Q: The target is a FAS1-like dehydratase domain-containing protein from Actinomycetota, possibly just one domain of it: MNVIERWRSLVGERSQPVVNLVERGAVRKFAEAIGDPNPLYVDEEAAKKSRYAGLIAPPTFPRTFEYGRIEDMYWPDSGMIHGEHRVSYEHGPLKVGDEIHCYTEFKSYDEKESRGGLLGFIVLERFGEGSGGERLFTMSDTAIVTPTLRKTLGT

The starting design is a 63-residue minibinder: RLEIVEKNGRALRVRQFDEDDKEIFRYDTTAPADKTAVYDGRPFYVYRIMYLGRPVSLAFPKN

Backbone model:
């Protein structure tokens, strides 16, 4: 089975979960590194008075989490172009103290004709669930497979 | 519900919806990210936006 056929077979596959804790110290360090010492991230007194009633994480903090790896998923060293990064929240921000079960899912592989030949499009999702199984956030990343690489991987 | 789309330092869209799926906030730019930052040895693009009257930084991995 070539790499393209393998990718098509992986659609819908999920990694094993990895548990991430939203740690107060980690949130503070991330907020400071990105230059946003927002009181909601770093000042417990101010955060308690907010509508969140406690410290929260910045919207892109899940980018710092560990996610599981999908077994037997080949990822080329070159020939891939990074497309969009998406993040969505259904239920408000993550809160300091949350324990989040995180996964990687191979969401889709599609092909589209272009001037340079047939392009491949991989969508990977990285998402987190709360203890009750509720989806807290979903991140998705699109990778573009060049026509040359797709041709090579399809043999 | 909050949705953020970022295109590798070149574009950012932020949209927020209420419980009736009505858009209550939107920010779009095609300007480059405002700066870069490093966290845990990894580079990030950082956008500085005004969200509901407050400045907010949004960081995305630089790949």
């Amino acid at each position: 089975m070539n790499v393209i056929e393998r990718w098509r077979s992986l659609v819908g596959e999920r990694s094993q979960p990895v548990v991430n804790l939203v740690e107060r110290g980690a949130v503070r360090k991330f907020a400071e590194a990105i230059g946003d010492p927002n009181p909601l991230y770093v000042d417990e007194e101010a955060a308690k008075k907010s509508r969140y009633a406690g410290l929260i994480a910045p919207p892109t903090f899940p980018r710092t989490f560990e996610y599981g790896r999908i077994e037997d998923m080949y990822w080329p060293d070159s020939g891939m172009i990074h497309g969009e990064h998406r993040v969505s929240y259904e239920h408000g921000p993550l809160k300091v103290g949350d324990e989040i079960h995180c996964y990687t899912e191979f969401k889709s592989y599609d092909e589209k004709e272009s001037r340079g030949g047939l392009l491949g499009f991989i969508v990977l999702e990285r998402f987190g669930e709360g203890s009750g199984g509720e989806r807290l956030f979903t991140m998705s990343d699109t990778a573009i497979v060049t026509p040359t690489l797709r041709k090579t991987l399809g043999t | 519900r909050l949705e953020i789309v970022e295109k590798n330092g070149r574009a950012l869209r932020v949209r927020q919806f209420d419980e009736d799926d009505k858009e209550i906030f939107r920010y779009d730019t095609t300007a480059p990210a405002d700066k870069t930052a490093v966290y845990d040895g990894r580079p990030f693009y950082v956008y500085r936006i005004m969200y509901l009257g407050r400045p907010v930084s949004l960081a995305f991995p630089k790949n």

How does it sit?

A: All structures and outcomes here are computed, with no measurements behind them. The binder's first strand pairs with the target's strand at His85, Val87 and Tyr89. Binder Tyr39 lies against the target's helical residues Lys29, Phe30, Ala33 and Thr64, while the sixth strand runs past target Ile34, Asp36 and Thr60. Each mutant is compared with the template, the best design so far.

Q: Is E6D good or bad for binding?

A: Good, by prediction, and it becomes the template. This first-strand position keeps its backbone pairing with target His85, and the shorter Asp adds a hydrogen bond to that histidine, which may explain the gain.

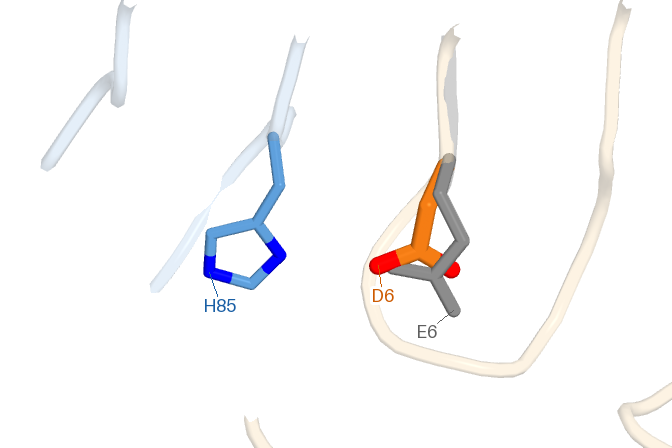
E6D beside target His85, with the old side chain gray, the new one orange and target residues blue. Here and below, any dashes link polar atoms that lie close in one sampled model; some don't hold up in repeat predictions, and the text doesn't count them.

Q: Following A59S, how does the mutant compare with the template?

A: It is predicted to bind worse and is dropped. Ser adds a hydrogen bond to target Thr60 but loses Ala's contact with target Ile34. Nonpolar packing seems worth more at this sixth-strand site.

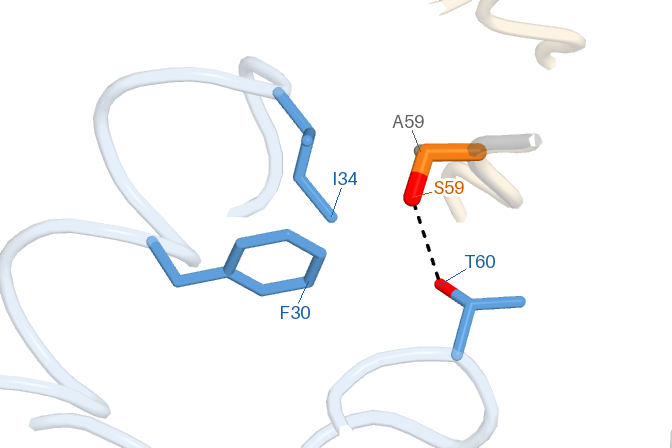
A59S with target Phe30, Ile34 and Thr60.

Q: Would K35F make a stronger or weaker binder?

A: Stronger, as modelled, so it is kept. In the fourth strand, Lys only grazes target Ile34 and Gly35, whereas Phe rests against Ile34. Binder Val46 now reaches Ile34 too. Covering that hydrophobic side chain probably outweighs the contacts lost by binder Phe44 and Leu58.

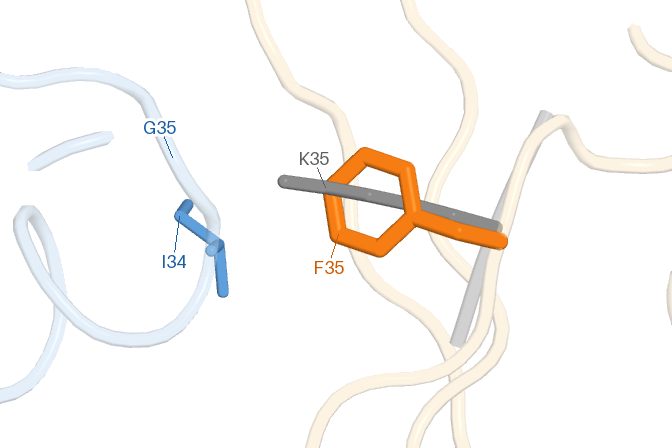
K35F with target Ile34 and Gly35.

Q: Is R48Q good or bad?

A: Neither, in the prediction, so Arg stays. In the template this fifth-strand Arg hydrogen-bonds to the backbone of target Gly35, while Gln hardly reaches the target. That bond appears dispensable.

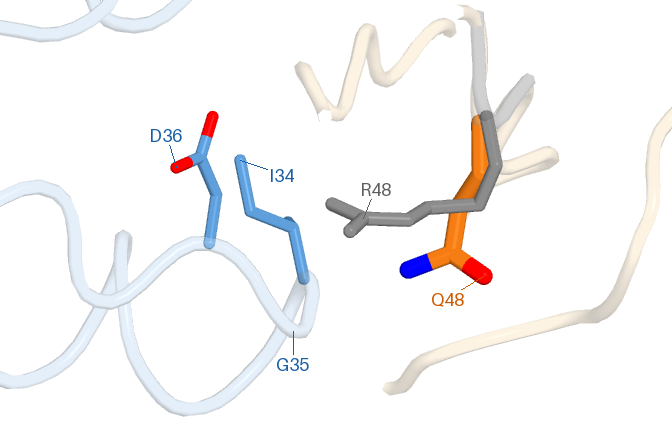
R48Q with target Ile34, Gly35 and Asp36.

Q: How does binding compare after V46F?

A: It is expected to be worse, and Val stays. Either side chain touches target Ile34 from the fifth strand, but with the larger ring, binder Phe35 loses Ile34 and binder Phe60 loses target Val87. Crowding is a plausible cause.

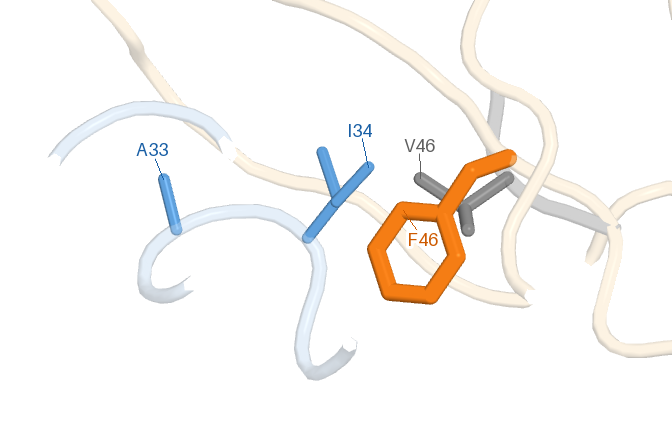
V46F with target Ala33 and Ile34.

Q: Stronger or weaker with R1M?

A: Predicted to be much stronger, and this is the new template. Both residues lie against target Glu90 at the start of the first strand, and binder Glu3 gains contact with target Arg86. That hardly explains so large a gain, especially as Arg would seem the natural partner for Glu.

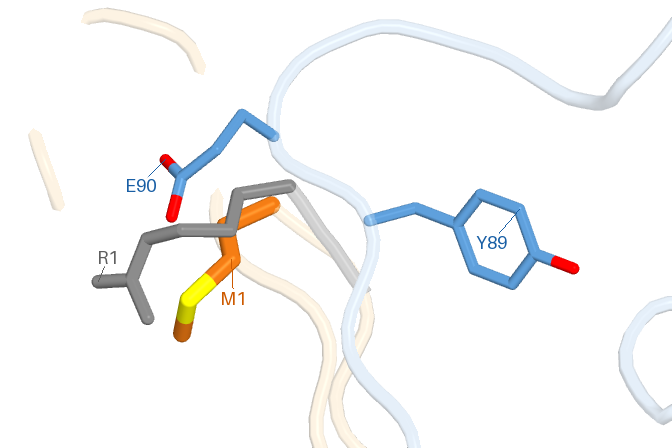
R1M with target Tyr89 and Glu90.

Q: Is Y39F good or bad for binding?

A: Very bad, by prediction, so Tyr stays. The ring still meets target Lys29, Phe30 and Thr64 but loses Ala33, and binder Phe60 loses target Val87. The hydroxyl may help seat the ring, though no hydrogen bond is evident.

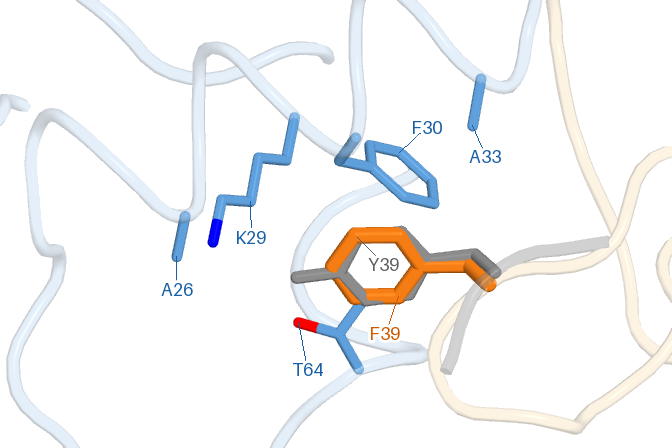
Y39F with target Ala26, Lys29, Phe30, Ala33 and Thr64.

Q: Following F60K, how does the mutant compare?

A: Its modelled binding is far worse, and it is discarded. From the sixth strand, Phe spans target Thr60, His85 and Val87. Lys keeps only His85, with a new hydrogen bond, and binder Leu2 loses its backbone pairing with target Tyr89. This site seems to need a broad nonpolar side chain.

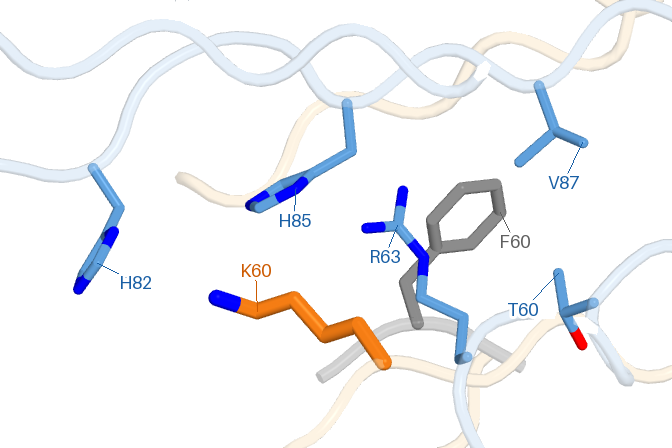
F60K with target Thr60, Arg63, His82, His85 and Val87.

Q: Would A11G+Y51K be stronger or weaker?

A: Stronger, in the prediction, and both replacements are kept. Neither position, in the second and fifth strands, touches the target steadily before or after. Binder Pro55 gains contact with target Pro37, and binder Arg13 no longer sits near the like-charged target Arg86. The benefit looks indirect and cannot be assigned to either replacement alone.

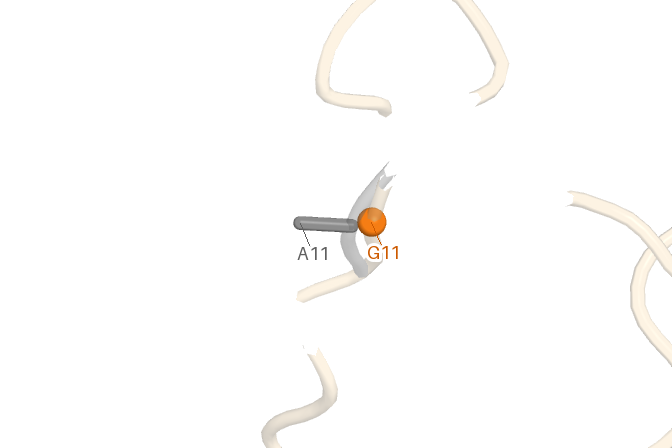
A11G, with no target residue close enough to draw.

Q: Is S57H good or bad?

A: Neither, as computed, so Ser stays. This sixth-strand Ser already touches and hydrogen-bonds to target Ile34 and Asp36. His does the same and adds Gly35, apparently to no net benefit.

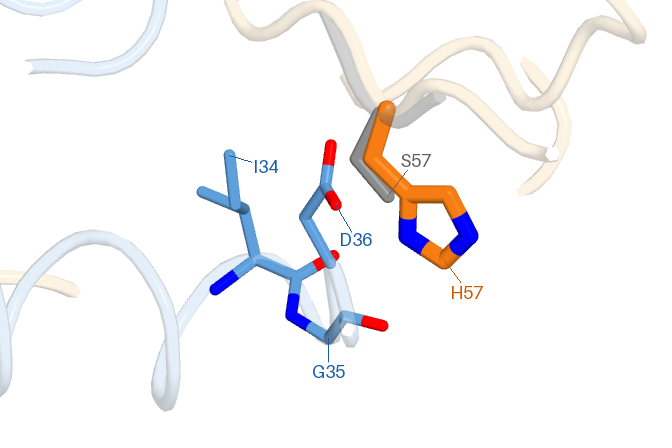
S57H with target Ile34, Gly35 and Asp36.

Q: How does binding compare after N63H?

A: It is predicted to be comparable, and the template stands. At the binder's C-terminus, His keeps Asn's contact with target His82 but loses the hydrogen bond, which seems to contribute little.

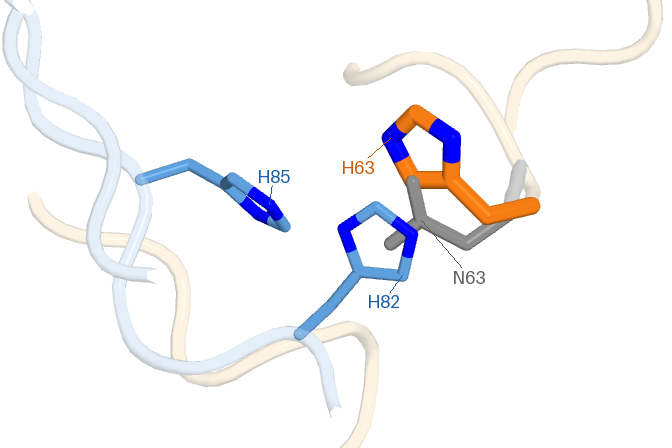
N63H with target His82 and His85.

Q: Stronger or weaker with M1R?

A: Weaker, by prediction, so Met stays. Contact with target Glu90 persists, but binder Glu3 loses its salt bridge to target Arg86, binder Arg13 nears that positive charge again, and binder Phe60 loses target Val87. Position 1 may act through how the rest of the binder settles.

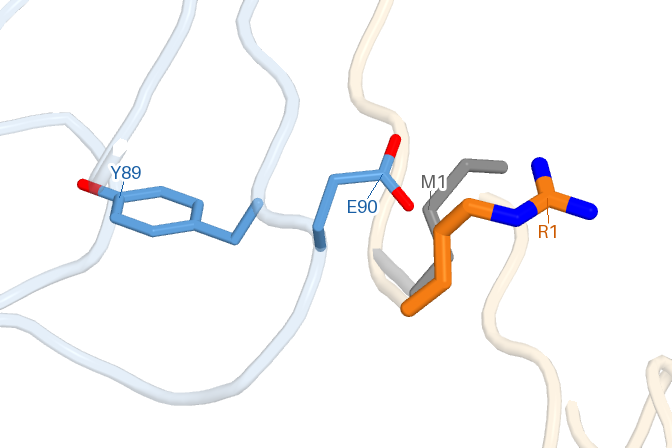
M1R with target Tyr89 and Glu90.

Q: Is F44L good or bad?

A: Neither, as modelled, and Phe is retained. Leu only brushes target Phe30, which the fifth-strand ring rests against. New contacts from binder Ile4 to target Val87 and binder Pro61 to target His85 may compensate.

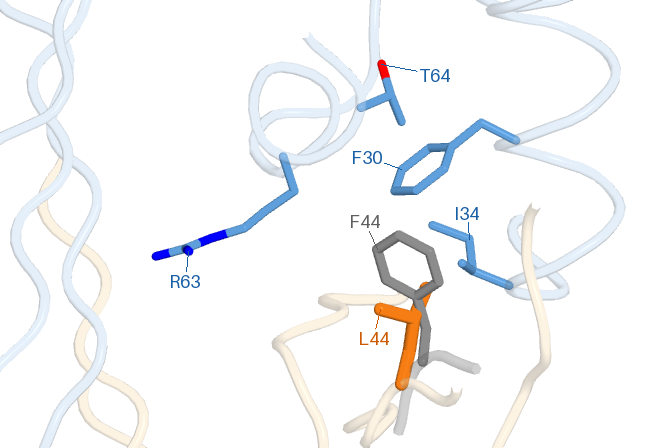
F44L with target Phe30, Ile34, Arg63 and Thr64.

Q: Following R54W, how does the mutant compare?

A: It is expected to bind far worse and is set aside. In the sixth strand, Arg just skims target Asn38 and Pro39, and Trp makes no lasting contact. Binder Val46 loses target Ile34 and binder Pro55 loses target Pro37, so the bulky ring may disturb its neighbours.

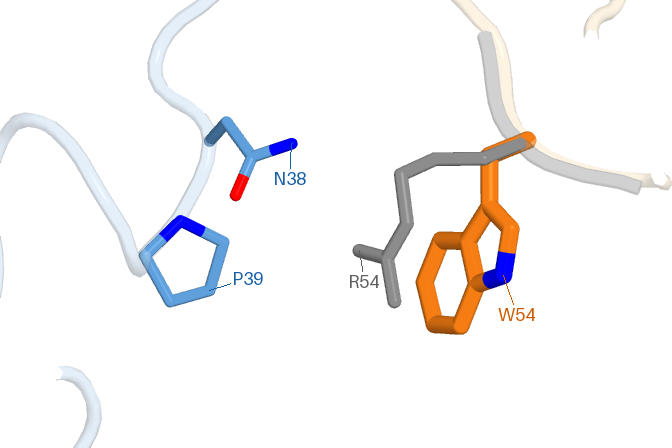
R54W with target Asn38 and Pro39.

Q: Would F60N be stronger or weaker?

A: Much weaker, in the prediction, so Phe stays. The ring here covers target Thr60, Arg63, His85 and Val87, while Asn only grazes Arg63. As with Lys, a polar side chain seems unable to replace that packing.

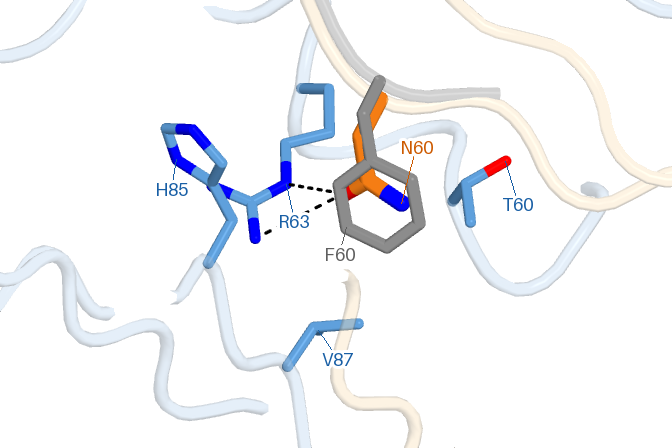
F60N with target Thr60, Arg63, His85 and Val87.

Q: Is M1R+F35K good or bad?

A: Very bad, as computed, and neither is kept. Arg1 still meets target Glu90, but binder Glu3 loses its packing against target Arg86. Lys35 scarcely reaches target Ile34, and binder Val46 loses it too. The drop exceeds that of M1R alone, suggesting that Phe35 still matters.

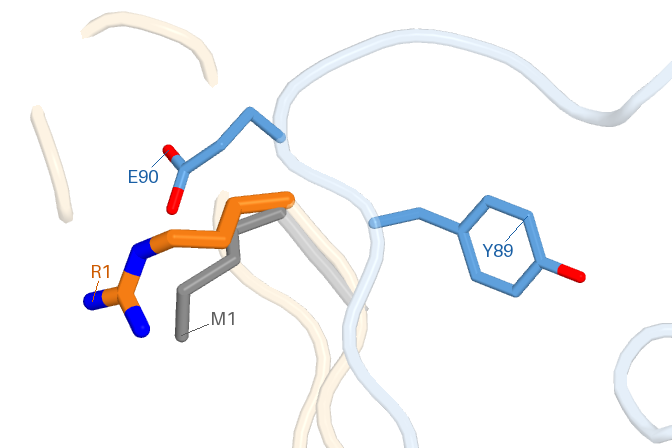
M1R with target Tyr89 and Glu90.

Q: Which design is best overall?

A: The one carrying R1M+E6D+A11G+K35F+Y51K, predicted to bind far better than the start, with a confidently modelled interface: MLEIVDKNGRGLRVRQFDEDDKEIFRYDTTAPADFTAVYDGRPFYVYRIMKLGRPVSLAFPKN

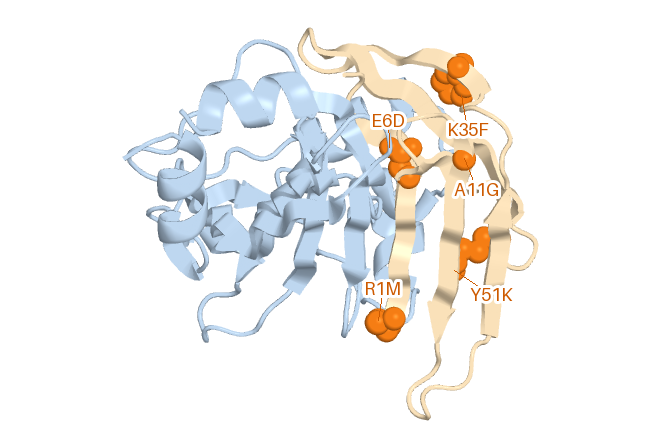
The final complex, with the target pale blue, the binder pale orange and side chains that differ from the start as orange spheres.

Q: What does this target want from a binder?

A: The predictions favor a first strand paired with target His85, Val87 and Tyr89, with Met rather than Arg at binder position 1 and Asp rather than Glu at 6. They favor nonpolar cover for target Ile34, from binder Phe35 and the compact Val46 and Ala59. Binder Tyr39 needs its hydroxyl by the target's helices, and binder Phe60 supplies a broad ring across target Thr60, Arg63, His85 and Val87. Gly11 and Lys51 are favored as a pair.

Binder positions 44, 48, 57 and 63 tolerate the replacements tried, and an extra hydrogen bond is no guarantee of gain. The predictions argue against trading packing for polarity at 35, 59 or 60, and against bulky rings at 46 or 54.